The target is an HPt (histidine phosphotransfer) domain-containing protein from Desulfovibrionaceae, and the sequence used here may be a single domain of it. The site is largely helical, with a few loop residues, and mixes hydrophobic side chains with acidic and other polar ones.

Target sequence: MLRDISRRYFADEFELNEPDVEELIQEALTTLAKGIEKLEQCFDQGHEAAELKEIAHALKGNLLNMGLPDQAQKALDVEDELEQDRELARSHFLALKRELENF

The binder is a 121-residue nanobody that meets the site through its three variable loops, CDR1, CDR2 and CDR3.

Starting design: QVQLVESGGGLVQAGGSLRLSCAASGFILDYGITAWYRQAPGKEREWVAAILRFVNFTRYADSVKGRFTISRDNAKNTVYLQMNSLKPEDTAVYYCNVRRLTLSYEIEDYWGQGTQVTVSA

Predicted starting complex, target first:
């Protein structure tokens, strides 16, 4: 489960007790959800690729901070594809979003 | 070439304040965990404070809560530790540490050379 992977990463790398790990998980999930919502809204509204790339780049960093490099790679794929194939980037973003909903 | 350089240490009387800086070069502090550690003579290195970008999360060791504040200046690629109400037991070498997980599942772990803080009674 992605939550368990992230929880273990925070515990191991931050040397935090269980209540602090749980607080960090909740803060991280809130930040992640906001970033996903913003990127989806900007896709829907036809915003410029540069703005979409900034949001995807931030998602990648957030996912790495949560100990989720496989999901972070998918955010990087979205970031890299935005200038060349917006529809492919959107498709990859929606797949990433679905994967993160099972968190 | 990745480097972390601490500065701002010195001698101060109890009750005084110091501000430590950790400046990064050779990479941008755009994700990862930045932490301050300290080591007094003859003791093990101990964690002091940490800041995580993107989730607005900071955390402090019990011994420094309410007295120390960690913060970040993205434009200067620098993390700070504001130390108030200093006590003799805060005397130590303070180290900056950055940890980052890579896309290849590797932990990057960088340390500065340290800056001395001496608090006299």
């Amino acid at each position: 489960m992605l939550r368990d992977i992230s929880r273990r990463y925070f515990a191991d790398e931050f040397e935090l007790n269980e209540p602090d790990v749980e607080e960090l998980i909740q803060e991280a999930l809130t930040t992640l959800a906001k970033g996903i919502e913003k990127l989806e809204q900007c896709f829907d509204q036809g915003h410029e690729a540069a703005e979409l790339k900034e949001i995807a780049h931030a998602l990648k960093g957030n996912l790495l901070n949560m100990g989720l490099p496989d999901q972070a790679q998918k955010a990087l794929d979205v970031e890299d594809e935005l200038e060349q194939d917006r529809e492919l980037a959107r498709s990859h973003f929606l797949a990433l979003k679905r994967e993160l909903e099972n968190f | 070439q990745v480097q972390l350089v601490e500065s701002g240490g010195g001698l101060v009387q109890a009750g005084g304040s110091l501000r430590l800086s950790c400046a990064a070069s050779g990479f941008i502090l755009d994700y990862g965990i930045t932490a301050w550690y300290r080591q007094a003579p003859g003791k093990e290195r101990e964690w002091v404070a940490a800041i995580l970008r993107f989730v607005n999360f900071t955390r402090y060791a019990d011994s420094v809560k309410g007295r120390f504040t960690i913060s970040r200046d993205n434009a200067k690629n620098t993390v700070y530790l504001q130390m108030n109400s200093l006590k003799p037991e805060d005397t130590a070498v303070y180290y900056c540490n950055v940890r980052r997980l890579t896309l290849s599942y590797e932990i990057e772990d960088y340390w500065g050379q340290g800056t001395q803080v001496t608090v006299s009674a």

Residues are numbered sequentially along each chain, not by an antibody scheme. Each step mutates the running best and is compared with it. All structures and binding effects described here are computed predictions, and none has been measured.

## Step 1: I33V

Relative to the running best, I33V leaves the predicted association with the target about the same. Both isoleucine and the smaller valine rest against the target's Phe14 from CDR1. Nearby contacts are rearranged with no evident net benefit, and the starting design stays.

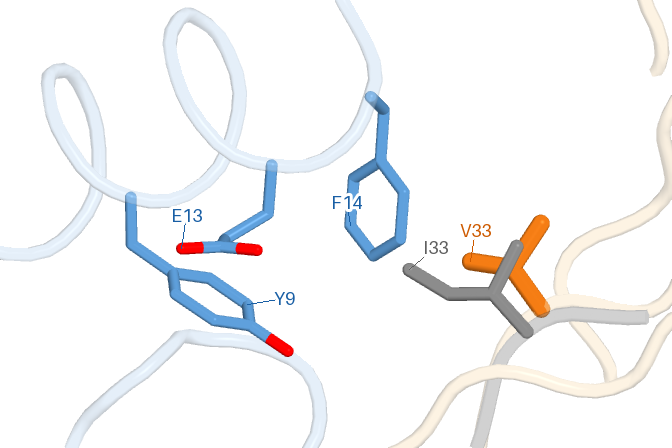
I33V beside target Tyr9, Glu13 and Phe14, with the old side chain in gray, the new one in orange and target residues in blue. Here and below, any dashes link polar atoms that lie close in one sampled model; only those that persist from model to model count as bonds in the text.

## Step 2: I107Y

The I107Y variant shows essentially unchanged predicted binding. Tyrosine keeps this CDR3 position's contact with the target's Glu13 and also reaches Tyr9, while the binder's Val55 loses touch with target Thr31. The mutation is not kept.

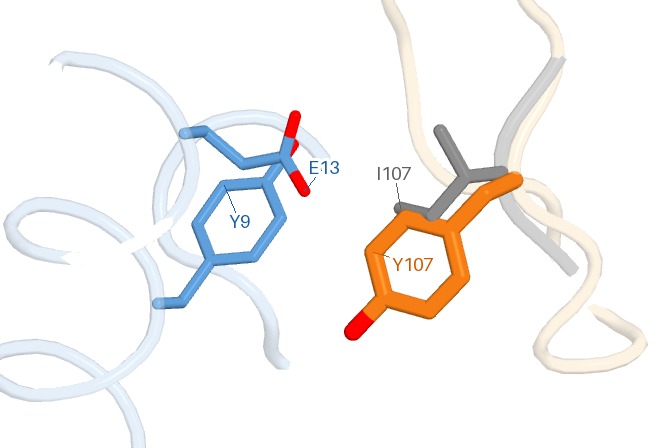
I107Y with target Tyr9 and Glu13.

## Step 3: F54G

For F54G, the predicted outcome is a gain of affinity. In CDR2, Phe54 lies against the target's Ala58 and Gly61 and makes a backbone hydrogen bond to Thr31, whereas glycine only grazes Thr31, Asn62 and Asn65. Lost contacts do not explain a gain, but glycine may relieve crowding or permit a more favorable turn. This variant becomes the running best.

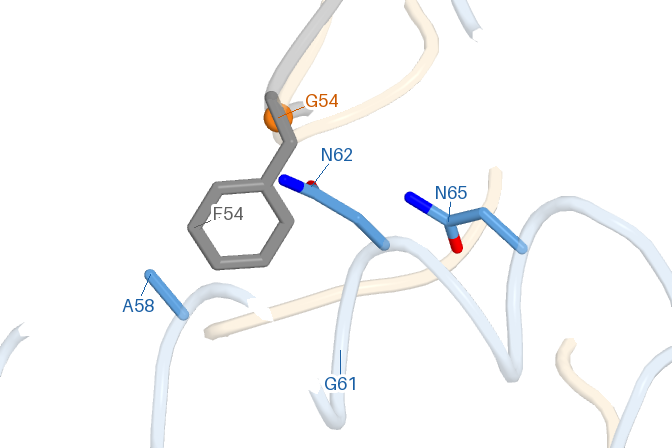
F54G with target Ala58, Gly61, Asn62 and Asn65.

## Step 4: L52I

In the L52I variant, modelled recognition of the target is about the same. Isoleucine in CDR2 keeps leucine's contacts with target Leu24 and Asn65 but loses Phe14. Elsewhere, the binder's Arg99 trades its salt bridge with target Glu13 for a hydrogen bond to that residue's backbone. The running best retains leucine.

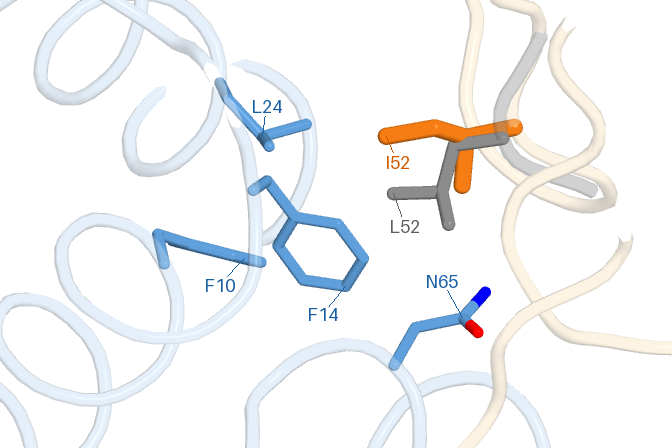
L52I among target Phe10, Phe14, Leu24 and Asn65.

## Step 5: L101F

Compared with the running best, L101F weakens the predicted association and is dropped. Either CDR3 side chain contacts the target's Tyr9, Gly67 and Pro69, so the contacts alone do not account for the loss. The rigid ring may fit this space less well than leucine.

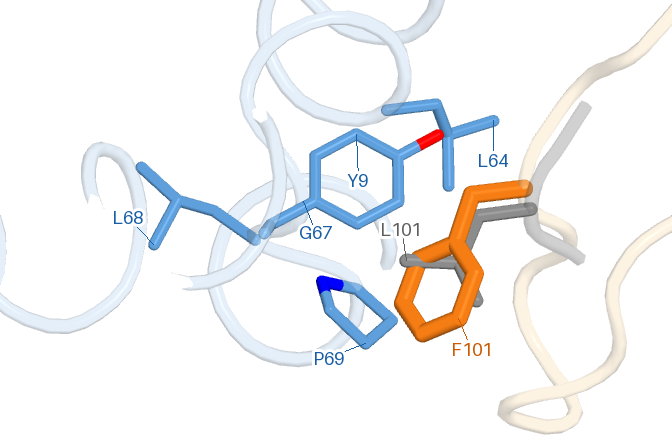
L101F near target Tyr9, Gly67 and Pro69.

## Step 6: Y31N

The Y31N variant shows reduced predicted binding. Tyr31 of CDR1 covers the target's Gly61, Leu64 and Asn65, while asparagine reaches only Gly61 and Leu64. A helical glycine leaves a shallow patch that a broad ring probably fills better than a small amide. Tyrosine stays.

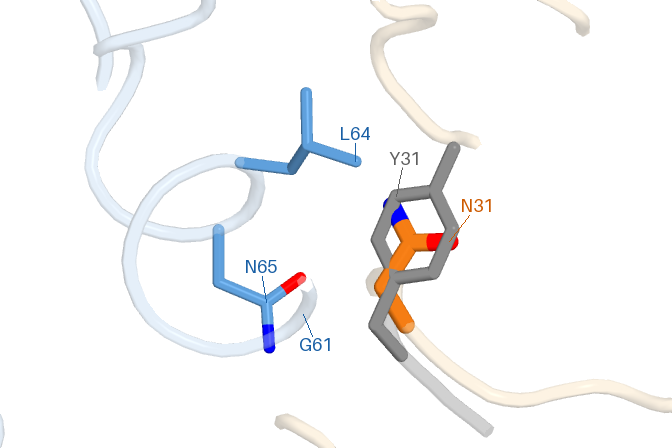
Y31N against target Gly61, Leu64 and Asn65.

## Step 7: L52N

For L52N, the computed result is a loss of affinity. Asparagine still touches target Leu24 and forms a hydrogen bond to Asn65, but gives up leucine's contact with Phe14. The new bond probably does not repay the cost of placing a polar group among hydrophobic neighbors, and the mutation is discarded.

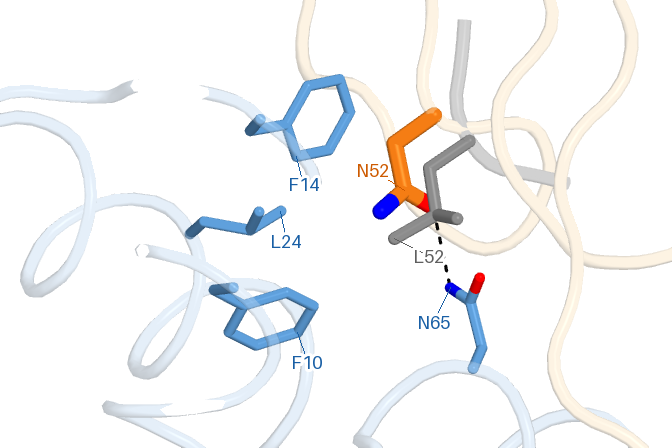
L52N among target Phe10, Phe14, Leu24 and Asn65.

## Step 8: Y31L and R99H

With Y31L and R99H together, predicted recognition of the target is far poorer. Unlike tyrosine, Leu31 only skims target Gly61 and Asn65 and misses Leu64. In CDR3, His99 replaces the salt bridge to target Glu13 with a hydrogen bond and close contact, and the binder's Asp30 loses its hydrogen bond to target His57. The loss cannot be divided between the mutations, and neither is kept.

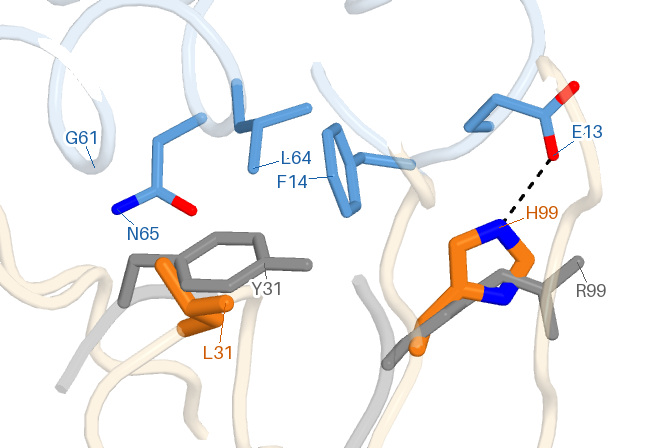
Y31L and R99H with target Glu13, Phe14, Gly61, Leu64 and Asn65.

## Step 9: G54S

Against the running best, G54S weakens the modelled association. Where glycine hardly meets the target, serine sits against Asn62 and forms hydrogen bonds to Asn62 and Asn65. These may fail to offset backbone strain or the cost of displacing water. Glycine is retained.

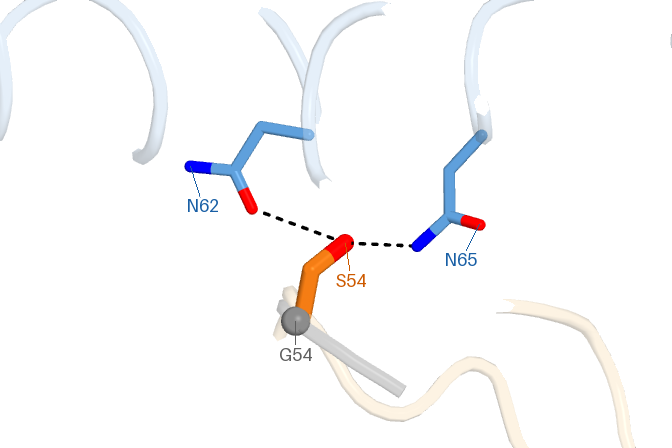
G54S beside target Asn62 and Asn65.

## Step 10: Y31T and G32Y

The variant carrying Y31T and G32Y shows greatly reduced predicted binding and is set aside. Both new residues merely brush target Asn65, so the broad contact of the binder's Tyr31 and the backbone hydrogen bond from Gly32 to that asparagine are gone. Binder Asp30 also parts from target His57, and binder Leu52 from target Phe14. CDR1 may be unseated, though neither mutation can be singled out.

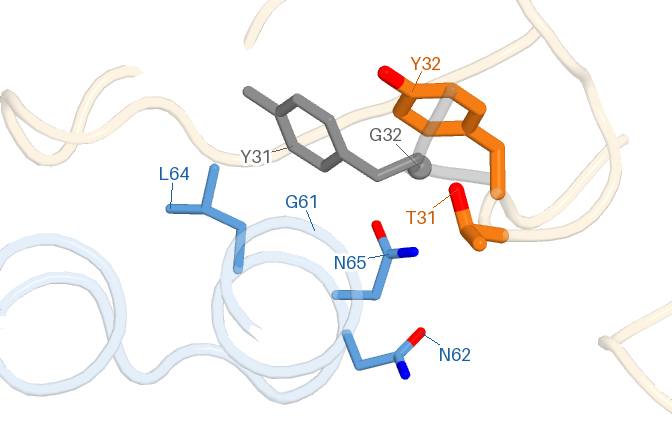
Y31T and G32Y with target Gly61, Asn62, Leu64 and Asn65.

## Step 11: L103F

The predicted outcome of L103F is a loss of affinity. Phenylalanine in CDR3 keeps leucine's contacts with target Leu64, Ala72 and Gln73 and adds Lys60 and Leu76. The wider footprint does not explain the loss, although the ring may be too bulky to settle against this helical surface. Leucine stays.

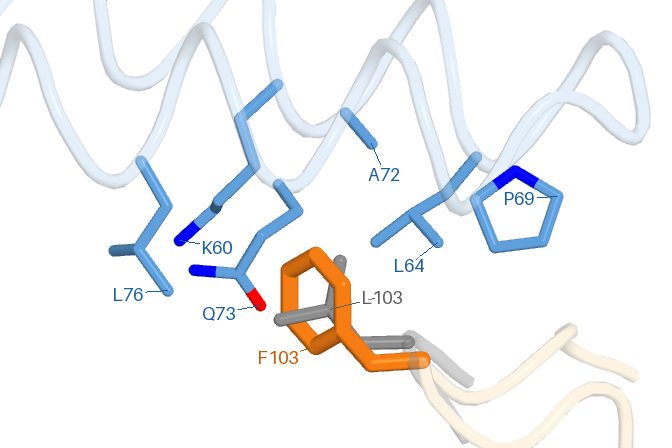
L103F among target Lys60, Leu64, Ala72, Gln73 and Leu76.

## Step 12: L52W

In the L52W variant, predicted recognition is intact but no better. Tryptophan keeps target Phe14 and Leu24 as partners and exchanges Asn65 for Leu16. This hydrophobic patch appears to tolerate extra bulk without rewarding it, and the running best is unchanged.

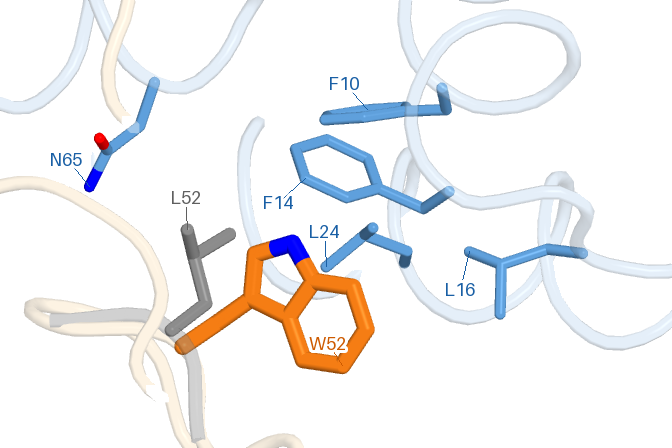
L52W among target Phe14, Leu16, Leu24 and Asn65.

## Step 13: F57Y

Relative to the running best, F57Y does not appreciably alter the predicted association. The CDR2 ring remains against target Glu23 and Leu24 but leaves Leu16, and the added hydroxyl makes no hydrogen bond to the target. Phenylalanine is retained.

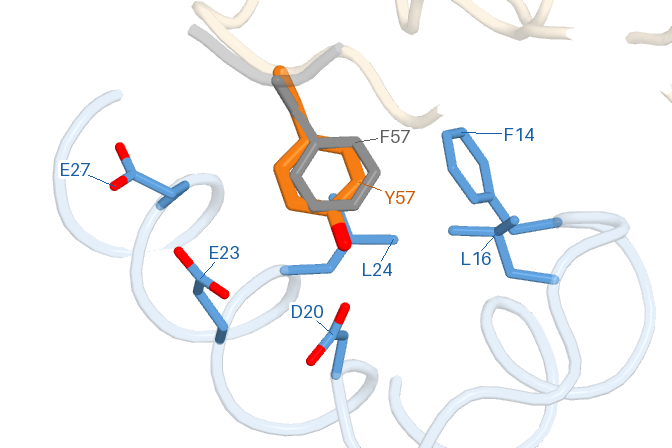
F57Y near target Leu16, Glu23 and Leu24.

## Step 14: I33L

The I33L variant shows improved predicted binding and becomes the running best. Both isomers contact target Phe14, but leucine, branching farther from the backbone than isoleucine or valine, may fit the ring better. The binder's Arg99 also swaps its salt bridge for a hydrogen bond to the backbone of target Glu13. That swap brings no gain in step 4, so it is an unlikely explanation by itself.

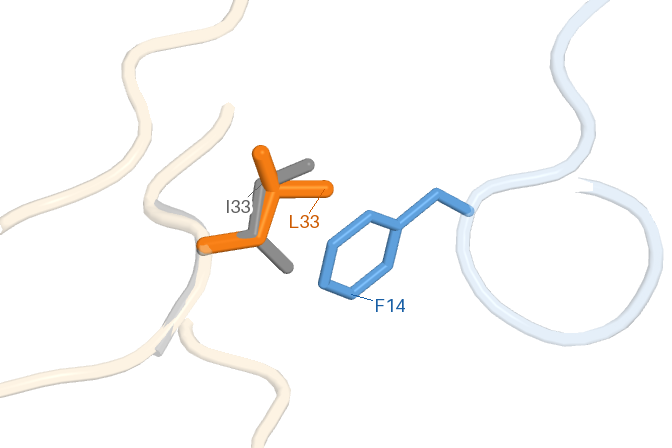
I33L against target Phe14.

## Step 15: R53K

For R53K, the prediction is essentially no change in affinity. This CDR2 residue forms its hydrogen bond to target Asn65 through the backbone, which lysine supplies just as arginine does. The mutation is not carried forward.

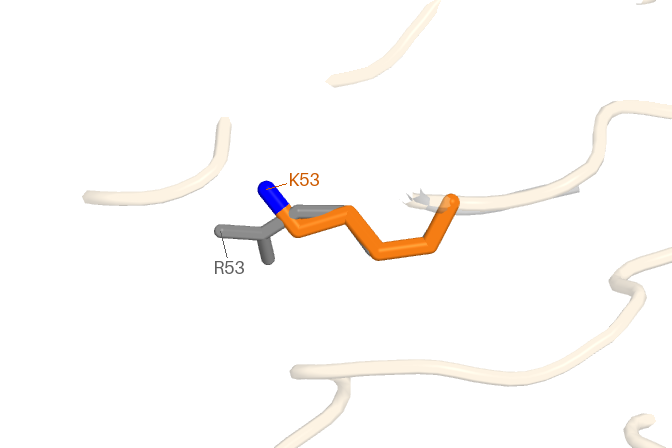
R53K, with no target residue close enough to be drawn.

## Step 16: L52I and R53I

With L52I and R53I together, modelled recognition of the target is better, and both enter the running best. Ile52 keeps target Phe14 and Leu24 but leaves Asn65, to which Ile53 preserves the backbone hydrogen bond. The binder's Val55 loses target Ala28 and Thr31, so the contacts offer no clear reason for the gain. L52I alone is neutral in step 4, but that design lacks I33L, and the effect cannot be assigned to either mutation.

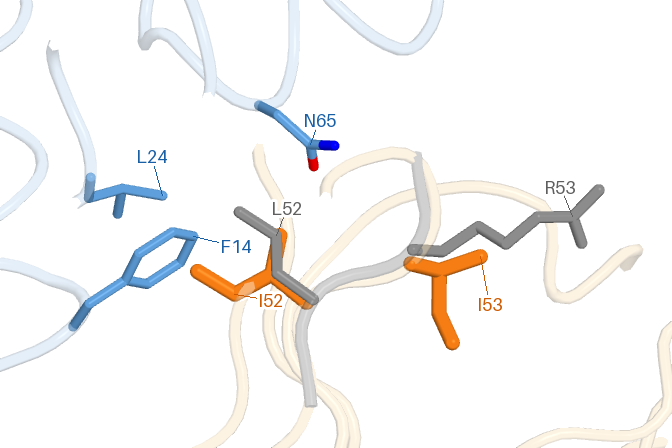
L52I and R53I with target Phe14, Leu24 and Asn65.

## Step 17: G54V and V55H

Compared with the running best, G54V with V55H weakens the predicted association. Val54 presses against target Gly61 and Asn62, where glycine makes little contact. His55 trades valine's contact with target Glu27 for Leu24, Ala28 and Asn62, hydrogen bonding to the last, while binder Phe57 loses target Leu16. Crowding at position 54 would fit the earlier steps, but histidine may contribute too. Both are dropped.

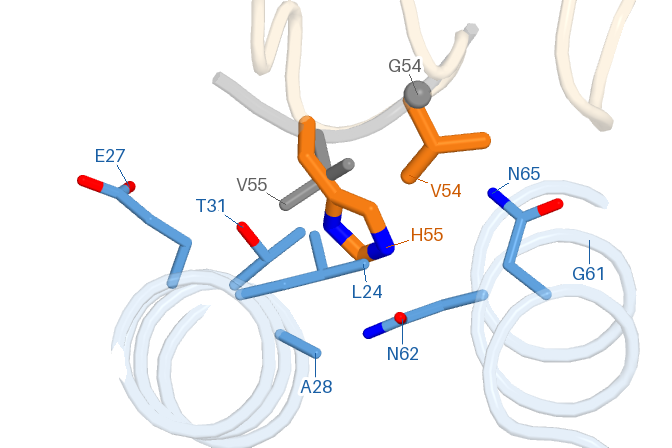
G54V and V55H near target Leu24, Glu27, Ala28, Gly61 and Asn62.

## Step 18: I53F and F57L

The variant carrying I53F and F57L shows reduced computed binding and is not kept. Phe53 maintains the backbone hydrogen bond to target Asn65, but Leu57 touches only Leu24, losing Leu16 and Glu23. The binder's Arg59 also lies less closely against target Asp20. Thinner coverage at position 57 is a plausible cause, although no variant isolates it.

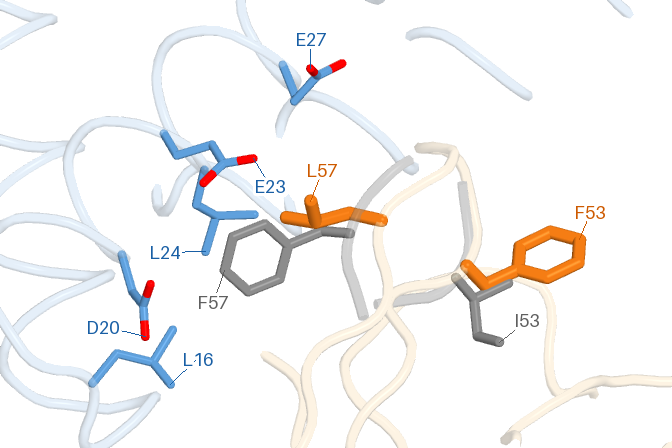
I53F and F57L with target Leu16, Asp20, Glu23, Leu24 and Glu27.

## Step 19: Y105G

For Y105G, predicted affinity is about the same. Tyr105 in CDR3 rests on target Pro69 and Asp70 and forms a hydrogen bond to the latter, whereas glycine scarcely reaches Pro69. Those contacts may be worth little, or a new one between binder Leu101 and target Leu64 may compensate. The running best keeps tyrosine.

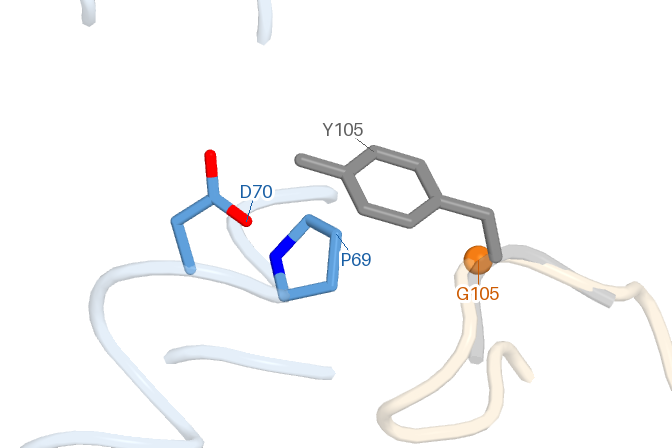
Y105G beside target Pro69 and Asp70.

## The resulting design

The best design overall carries I33L, L52I, R53I and F54G. It is predicted to bind far better than the starting nanobody, and its interface is modelled with confidence.

Final design: QVQLVESGGGLVQAGGSLRLSCAASGFILDYGLTAWYRQAPGKEREWVAAIIIGVNFTRYADSVKGRFTISRDNAKNTVYLQMNSLKPEDTAVYYCNVRRLTLSYEIEDYWGQGTQVTVSA

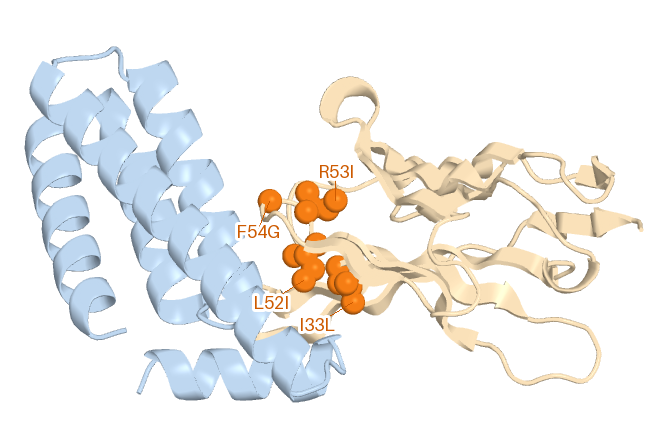
The final complex, with the target in pale blue, the binder in pale orange and the side chains that differ from the start as orange spheres.

The predictions favor a binder that covers the target's Phe14, Leu16 and Leu24 with hydrophobic side chains. Leucine is preferred at binder position 33. Position 52 accepts leucine, isoleucine or tryptophan but fares worse with asparagine, and the best design pairs Ile52 with Ile53. Either phenylalanine or tyrosine serves at 57.

Along the target helix bearing Gly61 and Asn65, the predictions favor tyrosine at binder position 31 and glycine at 54, with the backbones of residues 32 and 53 hydrogen bonded to target Asn65. In CDR3, leucine is preferred to phenylalanine at 101 and 103, while 105 and 107 tolerate the mutations tried. The binder's Asp30, Arg59 and Arg99 supply polar links to the target's His57, the acidic pair Asp20 and Glu23, and Glu13, respectively, although none is tested alone.

On these predictions, the changes to avoid are a smaller side chain at 31, a small polar one at 52, any of the side chains tried at 54, and added bulk at 101 or 103. Additional contacts are an unreliable guide on this surface, where the fit of each side chain appears to matter more than its reach.